# A Minibinder Against a Rhodopseudomonas DUF2249 Protein

Our starting design is a 94-residue minibinder, set against a mostly helical face of a DUF2249 domain-containing protein from Rhodopseudomonas.

The target: MLLGMKQQQLVPSIDVRTLPRSSRHPTVFSLFDQLAPGHSLELLSDHDPRPLRYLFDVRRTASFHWDYLQAGSTVWRVRIRKLAGASDSAAAAG

The starting design: MRFSKKNVVAEARVYEEDGYNVLQVNVKKKNGEKQVFRFLYTGKSPDVIFEATGAREQKIPKSDLLSFLEDLMYYKEVRETAEILLEAVKRVIN

The binder's fifth strand covers the target's Y54, and the following loop reaches the target's D57. Its sixth strand runs past the target's R50, while its helix and the next loop lie across the target's R21, P51, L55 and R59. Every complex here is a model, and every binding outcome a prediction drawn from it. Each new design is compared with the best so far, which we call the template.

## The binder's helix and its neighbors

We begin with D to E at position 71, in the helix, where the aspartate forms a salt bridge with the target's R21 and rests against P51. The mutation is computed to be highly favorable, and this design becomes the template. E71 gives up the salt bridge, keeps P51, and hydrogen-bonds to the target's H25 and H47. The extra methylene probably brings the carboxylate within reach of the histidines.

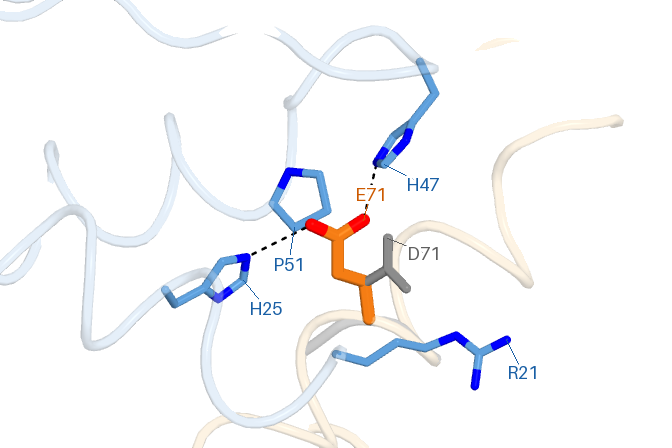
D to E at binder position 71, with the old side chain gray, the new one orange, and the target's R21, H25, H47 and P51 blue. Throughout, dashed lines are the polar contacts of just the one model drawn; the description keeps to bonds found in a majority of the models.

Next come Q to R at position 35 and L to K at position 72. The glutamine, on the fourth strand, only grazes the target's Y54, while the leucine nestles against P51, Y54 and L55. This is a much poorer predicted binder, with no reliable placement on the target. Burying a lysine in that hydrophobic patch is a plausible cause, though the arginine may contribute.

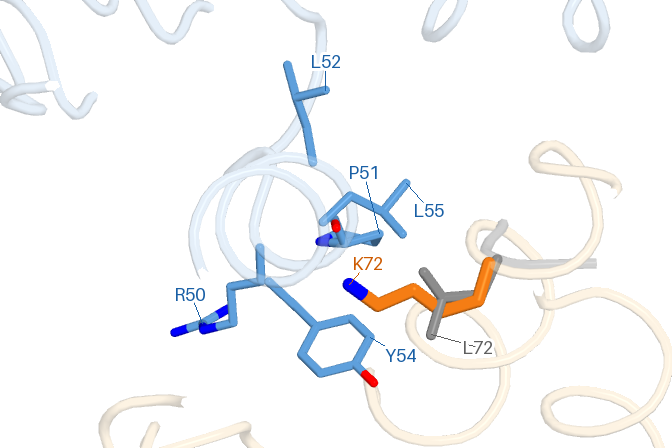
L to K at position 72, overlaid on the template's pose, with the target's P51, Y54 and L55.

Now take G to N at position 54 with E to L at position 71. The loop glycine brushes the target's D57 and V58, and the glutamate holds the histidines. The pair is computed to be strongly unfavorable, and the model cannot settle on a complex. Leucine cannot make the glutamate's hydrogen bonds, and replacing glycine might also strain the loop.

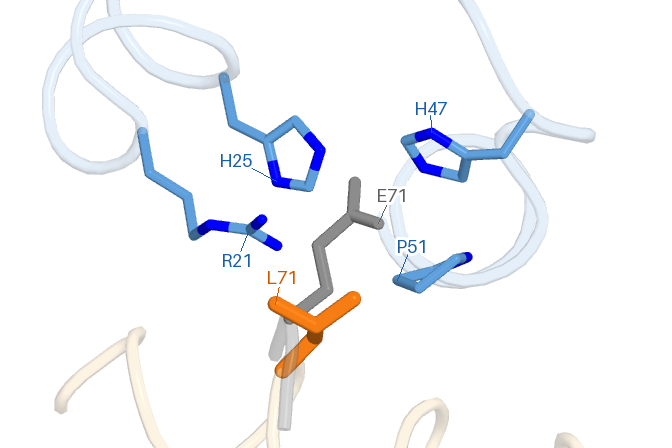
E to L at position 71, near the target's R21, H25, H47 and P51.

## Around the target's R50

Back on the template's helix, we have D to E at position 64, where the aspartate pairs with the target's R50. Predicted binding is essentially unchanged, so the template stays. E64 makes the same salt bridge, suggesting that either length of acid serves. Elsewhere, the binder's E77 picks up a salt bridge to the target's R59.

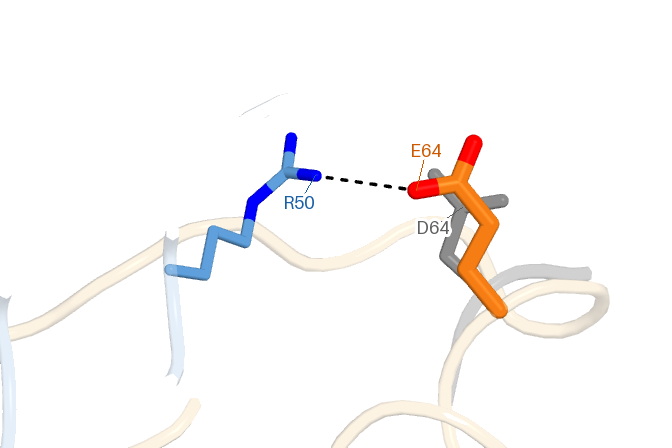
D to E at position 64, beside the target's R50.

On the sixth strand, consider Q to M at position 58. The glutamine lies along the target's R50 and hydrogen-bonds to its backbone. The mutation is computed to be neutral and is not kept. Methionine loses the hydrogen bond but touches the target's R50, R53 and Y54, so broader packing may compensate.

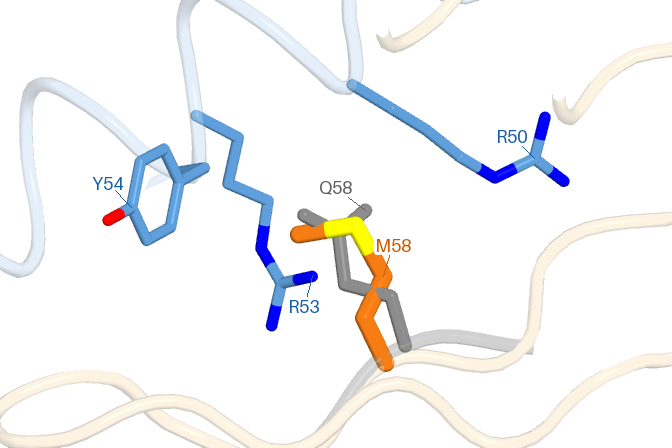
Q to M at position 58, with the target's R50, R53 and Y54.

## The loops and the sixth strand

The next design combines A to L at position 55 and Y to F at position 75. The alanine sits against the target's Y54 and D57. The tyrosine, in the loop after the helix, contacts the target's H25, P26, F29 and L55 and hydrogen-bonds to R59. We get a far poorer predicted binder, without a dependable pose. Leucine may crowd the alanine's space, and phenylalanine has no polar group to offer R59; either could be responsible.

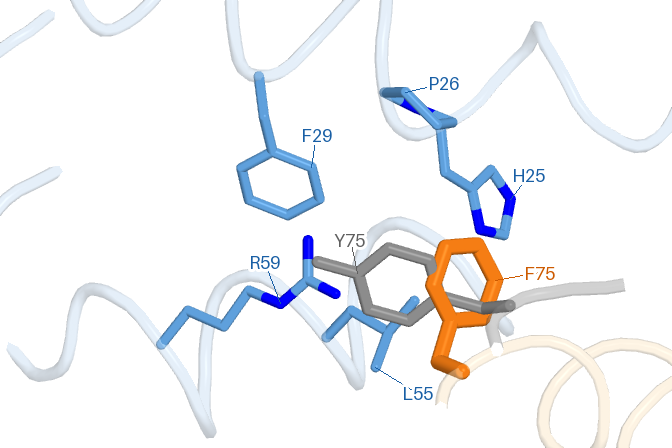
Y to F at position 75, among the target's H25, P26, F29, L55 and R59.

Here we have Q to W at position 58 and K to D at position 59. The glutamine bonds to the backbone of the target's R50, and the lysine bonds to that residue through its own backbone. Together the mutations are computed to be very unfavorable, leaving the binding mode uncertain. The bulky ring or the reversed charge could disturb how this strand meets the target.

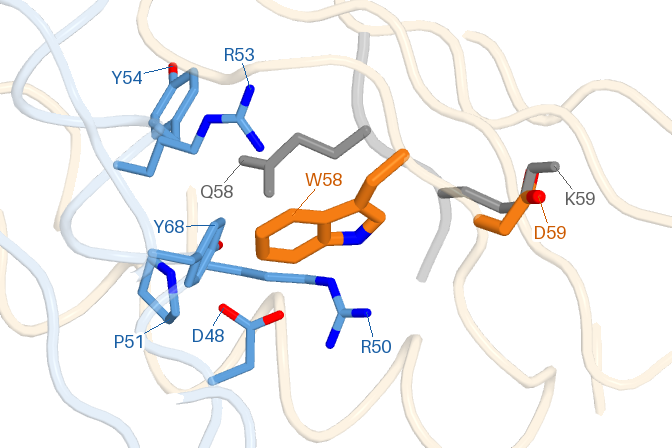
Q to W at position 58 and K to D at position 59, overlaid on the template's pose, near the target's D48, R50, P51 and R53.

## Over the target's P51 and Y54

In the helix, we turn to F to Q at position 68, whose ring lies on the target's R50 and P51. On its own, this mutation gives a much poorer predicted binder. No trustworthy complex emerges, probably because glutamine cannot replace the broad nonpolar face that covers the proline and the arginine's side chain.

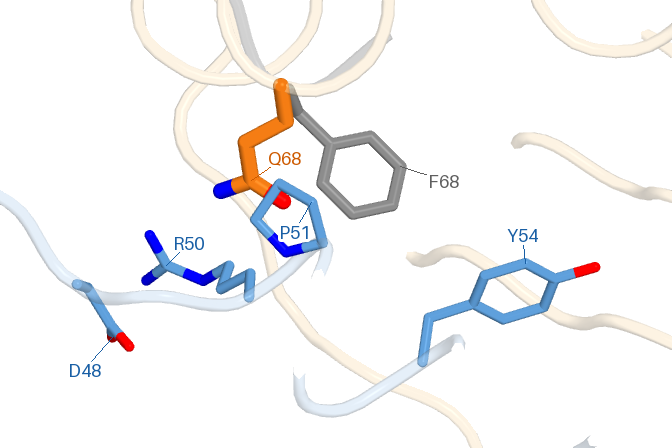
F to Q at position 68, overlaid on the template's pose, with the target's R50, P51 and Y54.

Then come F to L at position 37 and L to M at position 72. The phenylalanine, on the fourth strand, skims the target's Y54, and the leucine spans P51, Y54 and L55. Conservative as they look, the pair is computed to be highly unfavorable. L37 still skims Y54, but M72 keeps only Y54, and a salt bridge from the binder's E77 to the target's R59 does not rescue the design. Leucine's branched shape may fit best here, although position 37 could also matter.

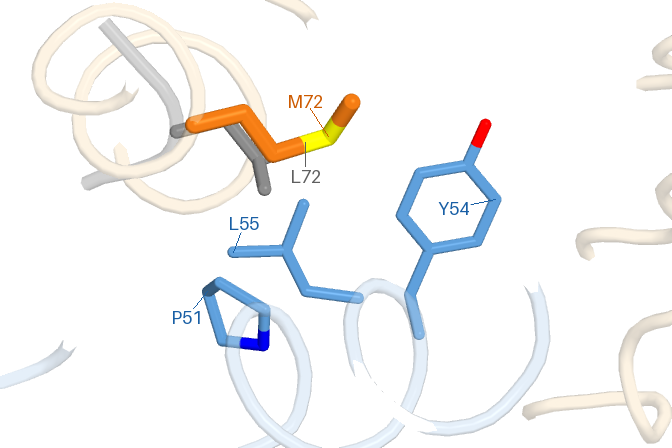
L to M at position 72, against the target's P51, Y54 and L55.

## From the target's D57 to its R50

Our next mutation is R to K at position 56. This loop arginine makes a salt bridge and a backbone hydrogen bond with the target's D57, but also sits near the like-charged R53. The design is a comparable predicted binder and is set aside. Lysine keeps the backbone bond and the nearby like charge while losing the salt bridge, which therefore seems to add little.

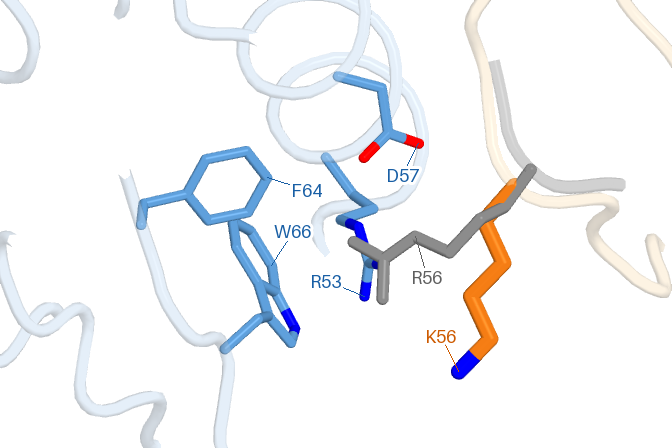
R to K at position 56, with the target's R53, D57, F64 and W66.

Now we pair Q to N at position 58 with Y to F at position 74. The glutamine reaches the backbone of the target's R50, and the helix tyrosine leans on R21. The result is a far poorer predicted binder. N58 still hydrogen-bonds to R50 and F74 still meets R21, but the binder's A52 loses the target's Y54. The shorter amide may shift the sheet, though these contacts do not fully explain so large a drop.

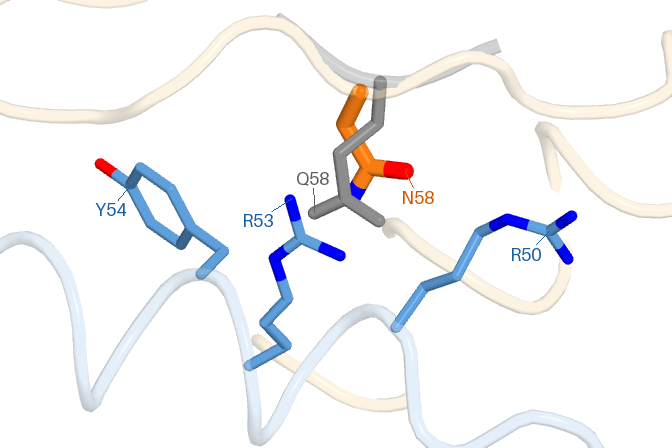
Q to N at position 58, near the target's R50, R53 and Y54.

Further along the strand is I to Q at position 60, where the isoleucine presses against the target's R50. This single mutation is computed to be strongly unfavorable, and the binder finds no convincing position. As at position 68, the arginine seems to need a nonpolar neighbor. Isoleucine may also stabilize the strand itself.

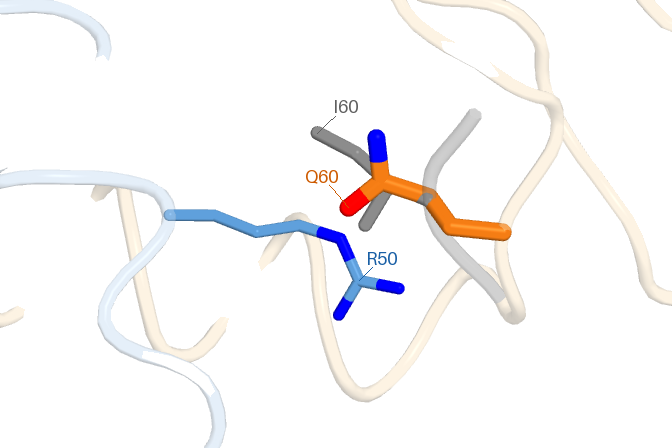
I to Q at position 60, overlaid on the template's pose, beside the target's R50.

## The loops on either side

We come to E to P at position 57 and Y to D at position 75. The loop glutamate has no lasting contact with the target, while the tyrosine stretches from the target's H25 to its R59. This design is a much better predicted binder, and both mutations enter the template. D75 gives up the target's P26, F29 and L55, but hydrogen-bonds to H25 and forms a salt bridge with R59, which the binder's E77 now also engages. An acid plausibly suits this basic patch. P57 stays off the target but may stiffen its loop, so we cannot divide the credit.

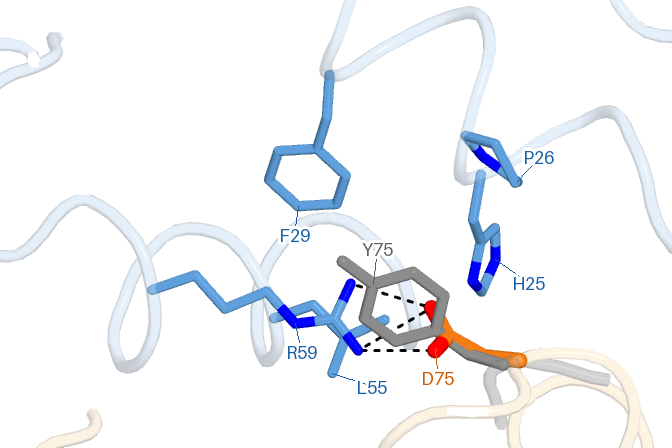
Y to D at position 75, with the target's H25, P26, F29, L55 and R59.

On the new template, we try R to E at position 56, where the arginine still pairs with the target's D57 close to R53. The charge reversal is computed to make little difference and is not kept. The salt bridge and the repulsion from R53 both disappear, perhaps offsetting each other, while the backbone bond to D57 survives.

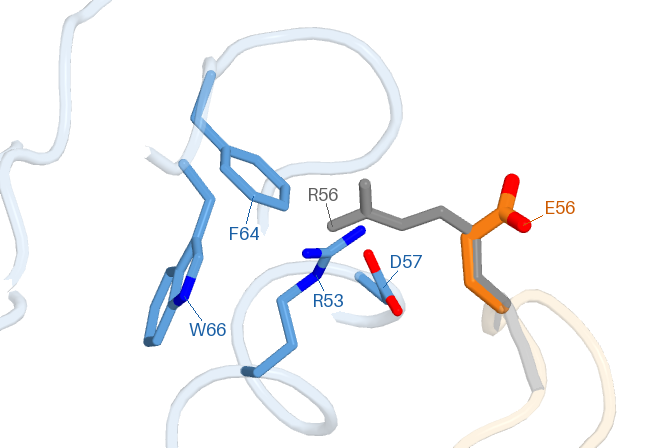
R to E at position 56, near the target's R53 and D57.

Next are F to W at position 50 and R to N at position 56. The phenylalanine covers the target's Y54, and the arginine holds D57. Predicted binding stays about level, and the template stands. W50 still covers Y54 and N56 keeps the backbone bond, though the binder's Q35 loses a hydrogen bond that it makes to Y54 in the template. A larger aromatic seems acceptable, and position 56 again appears to work through its backbone.

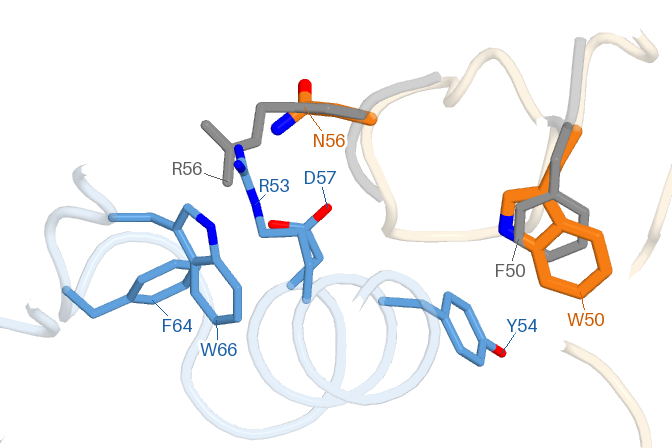
F to W at position 50 and R to N at position 56, with the target's R53, Y54 and D57.

In the same loop is T to R at position 53, where the threonine only brushes the target's V58. This mutation is computed to be neutral and is left behind. The arginine is just as peripheral, which probably explains the tolerance. Elsewhere, the binder's Q35 loses its bond to the target's Y54, and the binder's Q58 loses contact with the target's R53.

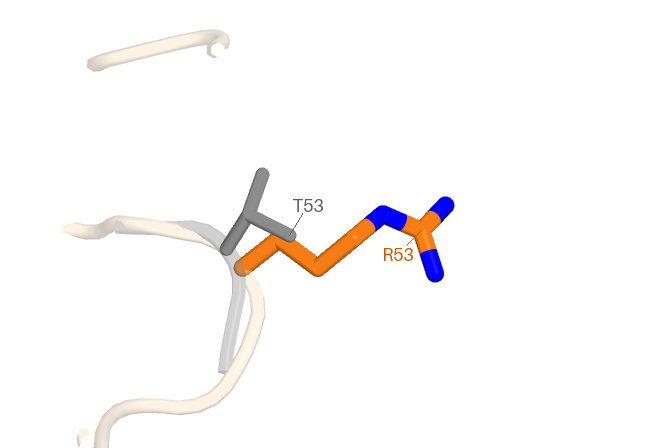
T to R at binder position 53, with no target residue close enough to be drawn.

## Beside the target's L55 and Y54

After the helix, we make E to N at position 77 and V to A at position 78. The glutamate pairs with the target's R59, and the valine touches L55. The design is an equivalent predicted binder, so the template is retained. Both new residues make only glancing contact. The binder's D75 may be enough to satisfy R59.

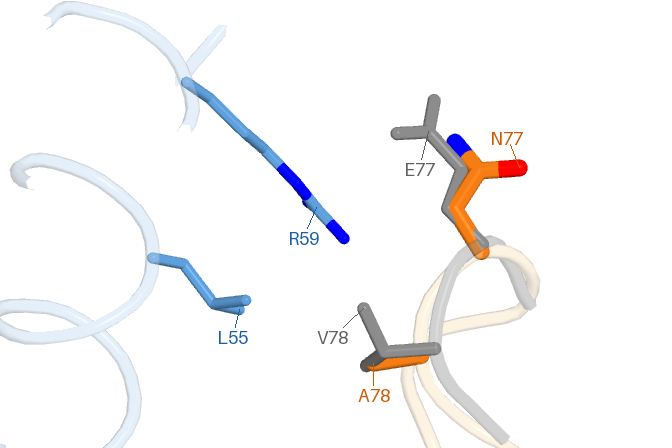
E to N at position 77 and V to A at position 78, beside the target's L55 and R59.

Consider F to R at position 50 with Q to I at position 58. The phenylalanine rests on the target's Y54, and the glutamine contacts the target's R50 and R53. The combination is computed to be very unfavorable. Neither new residue holds a stable contact. The binder's Q35 and A52 lose Y54 and its A55 loses D57, although its F68 gains Y54. The sheet appears to pull away, and either mutation could be the cause.

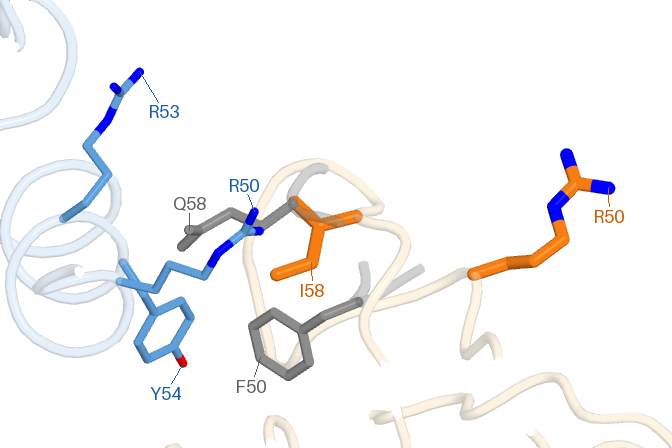
F to R at position 50 and Q to I at position 58, with the target's R50, R53 and Y54.

## What this target asks for

The best design carries D to E at position 71, E to P at position 57 and Y to D at position 75. It is a far better predicted binder than the start, with a confidently modeled interface.

Its sequence: MRFSKKNVVAEARVYEEDGYNVLQVNVKKKNGEKQVFRFLYTGKSPDVIFEATGARPQKIPKSDLLSFLEELMYDKEVRETAEILLEAVKRVIN

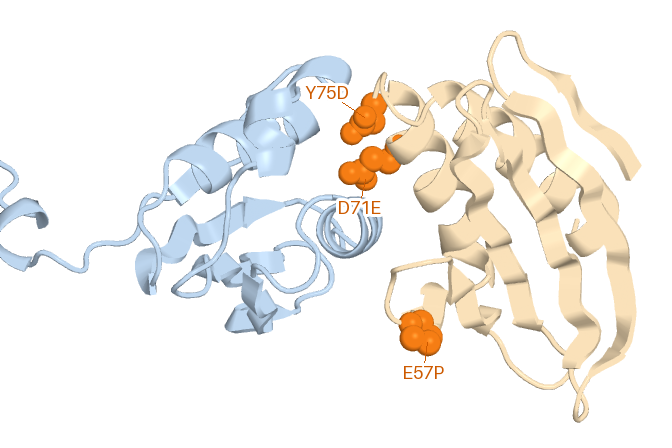
The whole final complex, with the target pale blue, the binder pale orange, and the side chains that differ from the start as orange spheres.

The predictions favor a hydrophobic center bordered by acids. In the center, the binder's I60 and F68 shelter the target's R50, and glutamine is costly at either position. Paired mutations suggest keeping leucine at 72 over the target's P51, Y54 and L55, an aromatic at 50 over Y54, and possibly a small residue at 55.

At the border, the models favor glutamate at 71 for the target's H25 and H47, and aspartate at 75 for H25 and R59, the latter tested only with proline at 57. Either acid at 64 serves the target's R50. Position 58 accepts glutamine or methionine, whereas designs with tryptophan, asparagine or isoleucine there fare badly, always alongside another mutation.

Positions 53, 56, 77 and 78 look forgiving. What the predictions warn against most is putting polar or charged side chains into the hydrophobic center.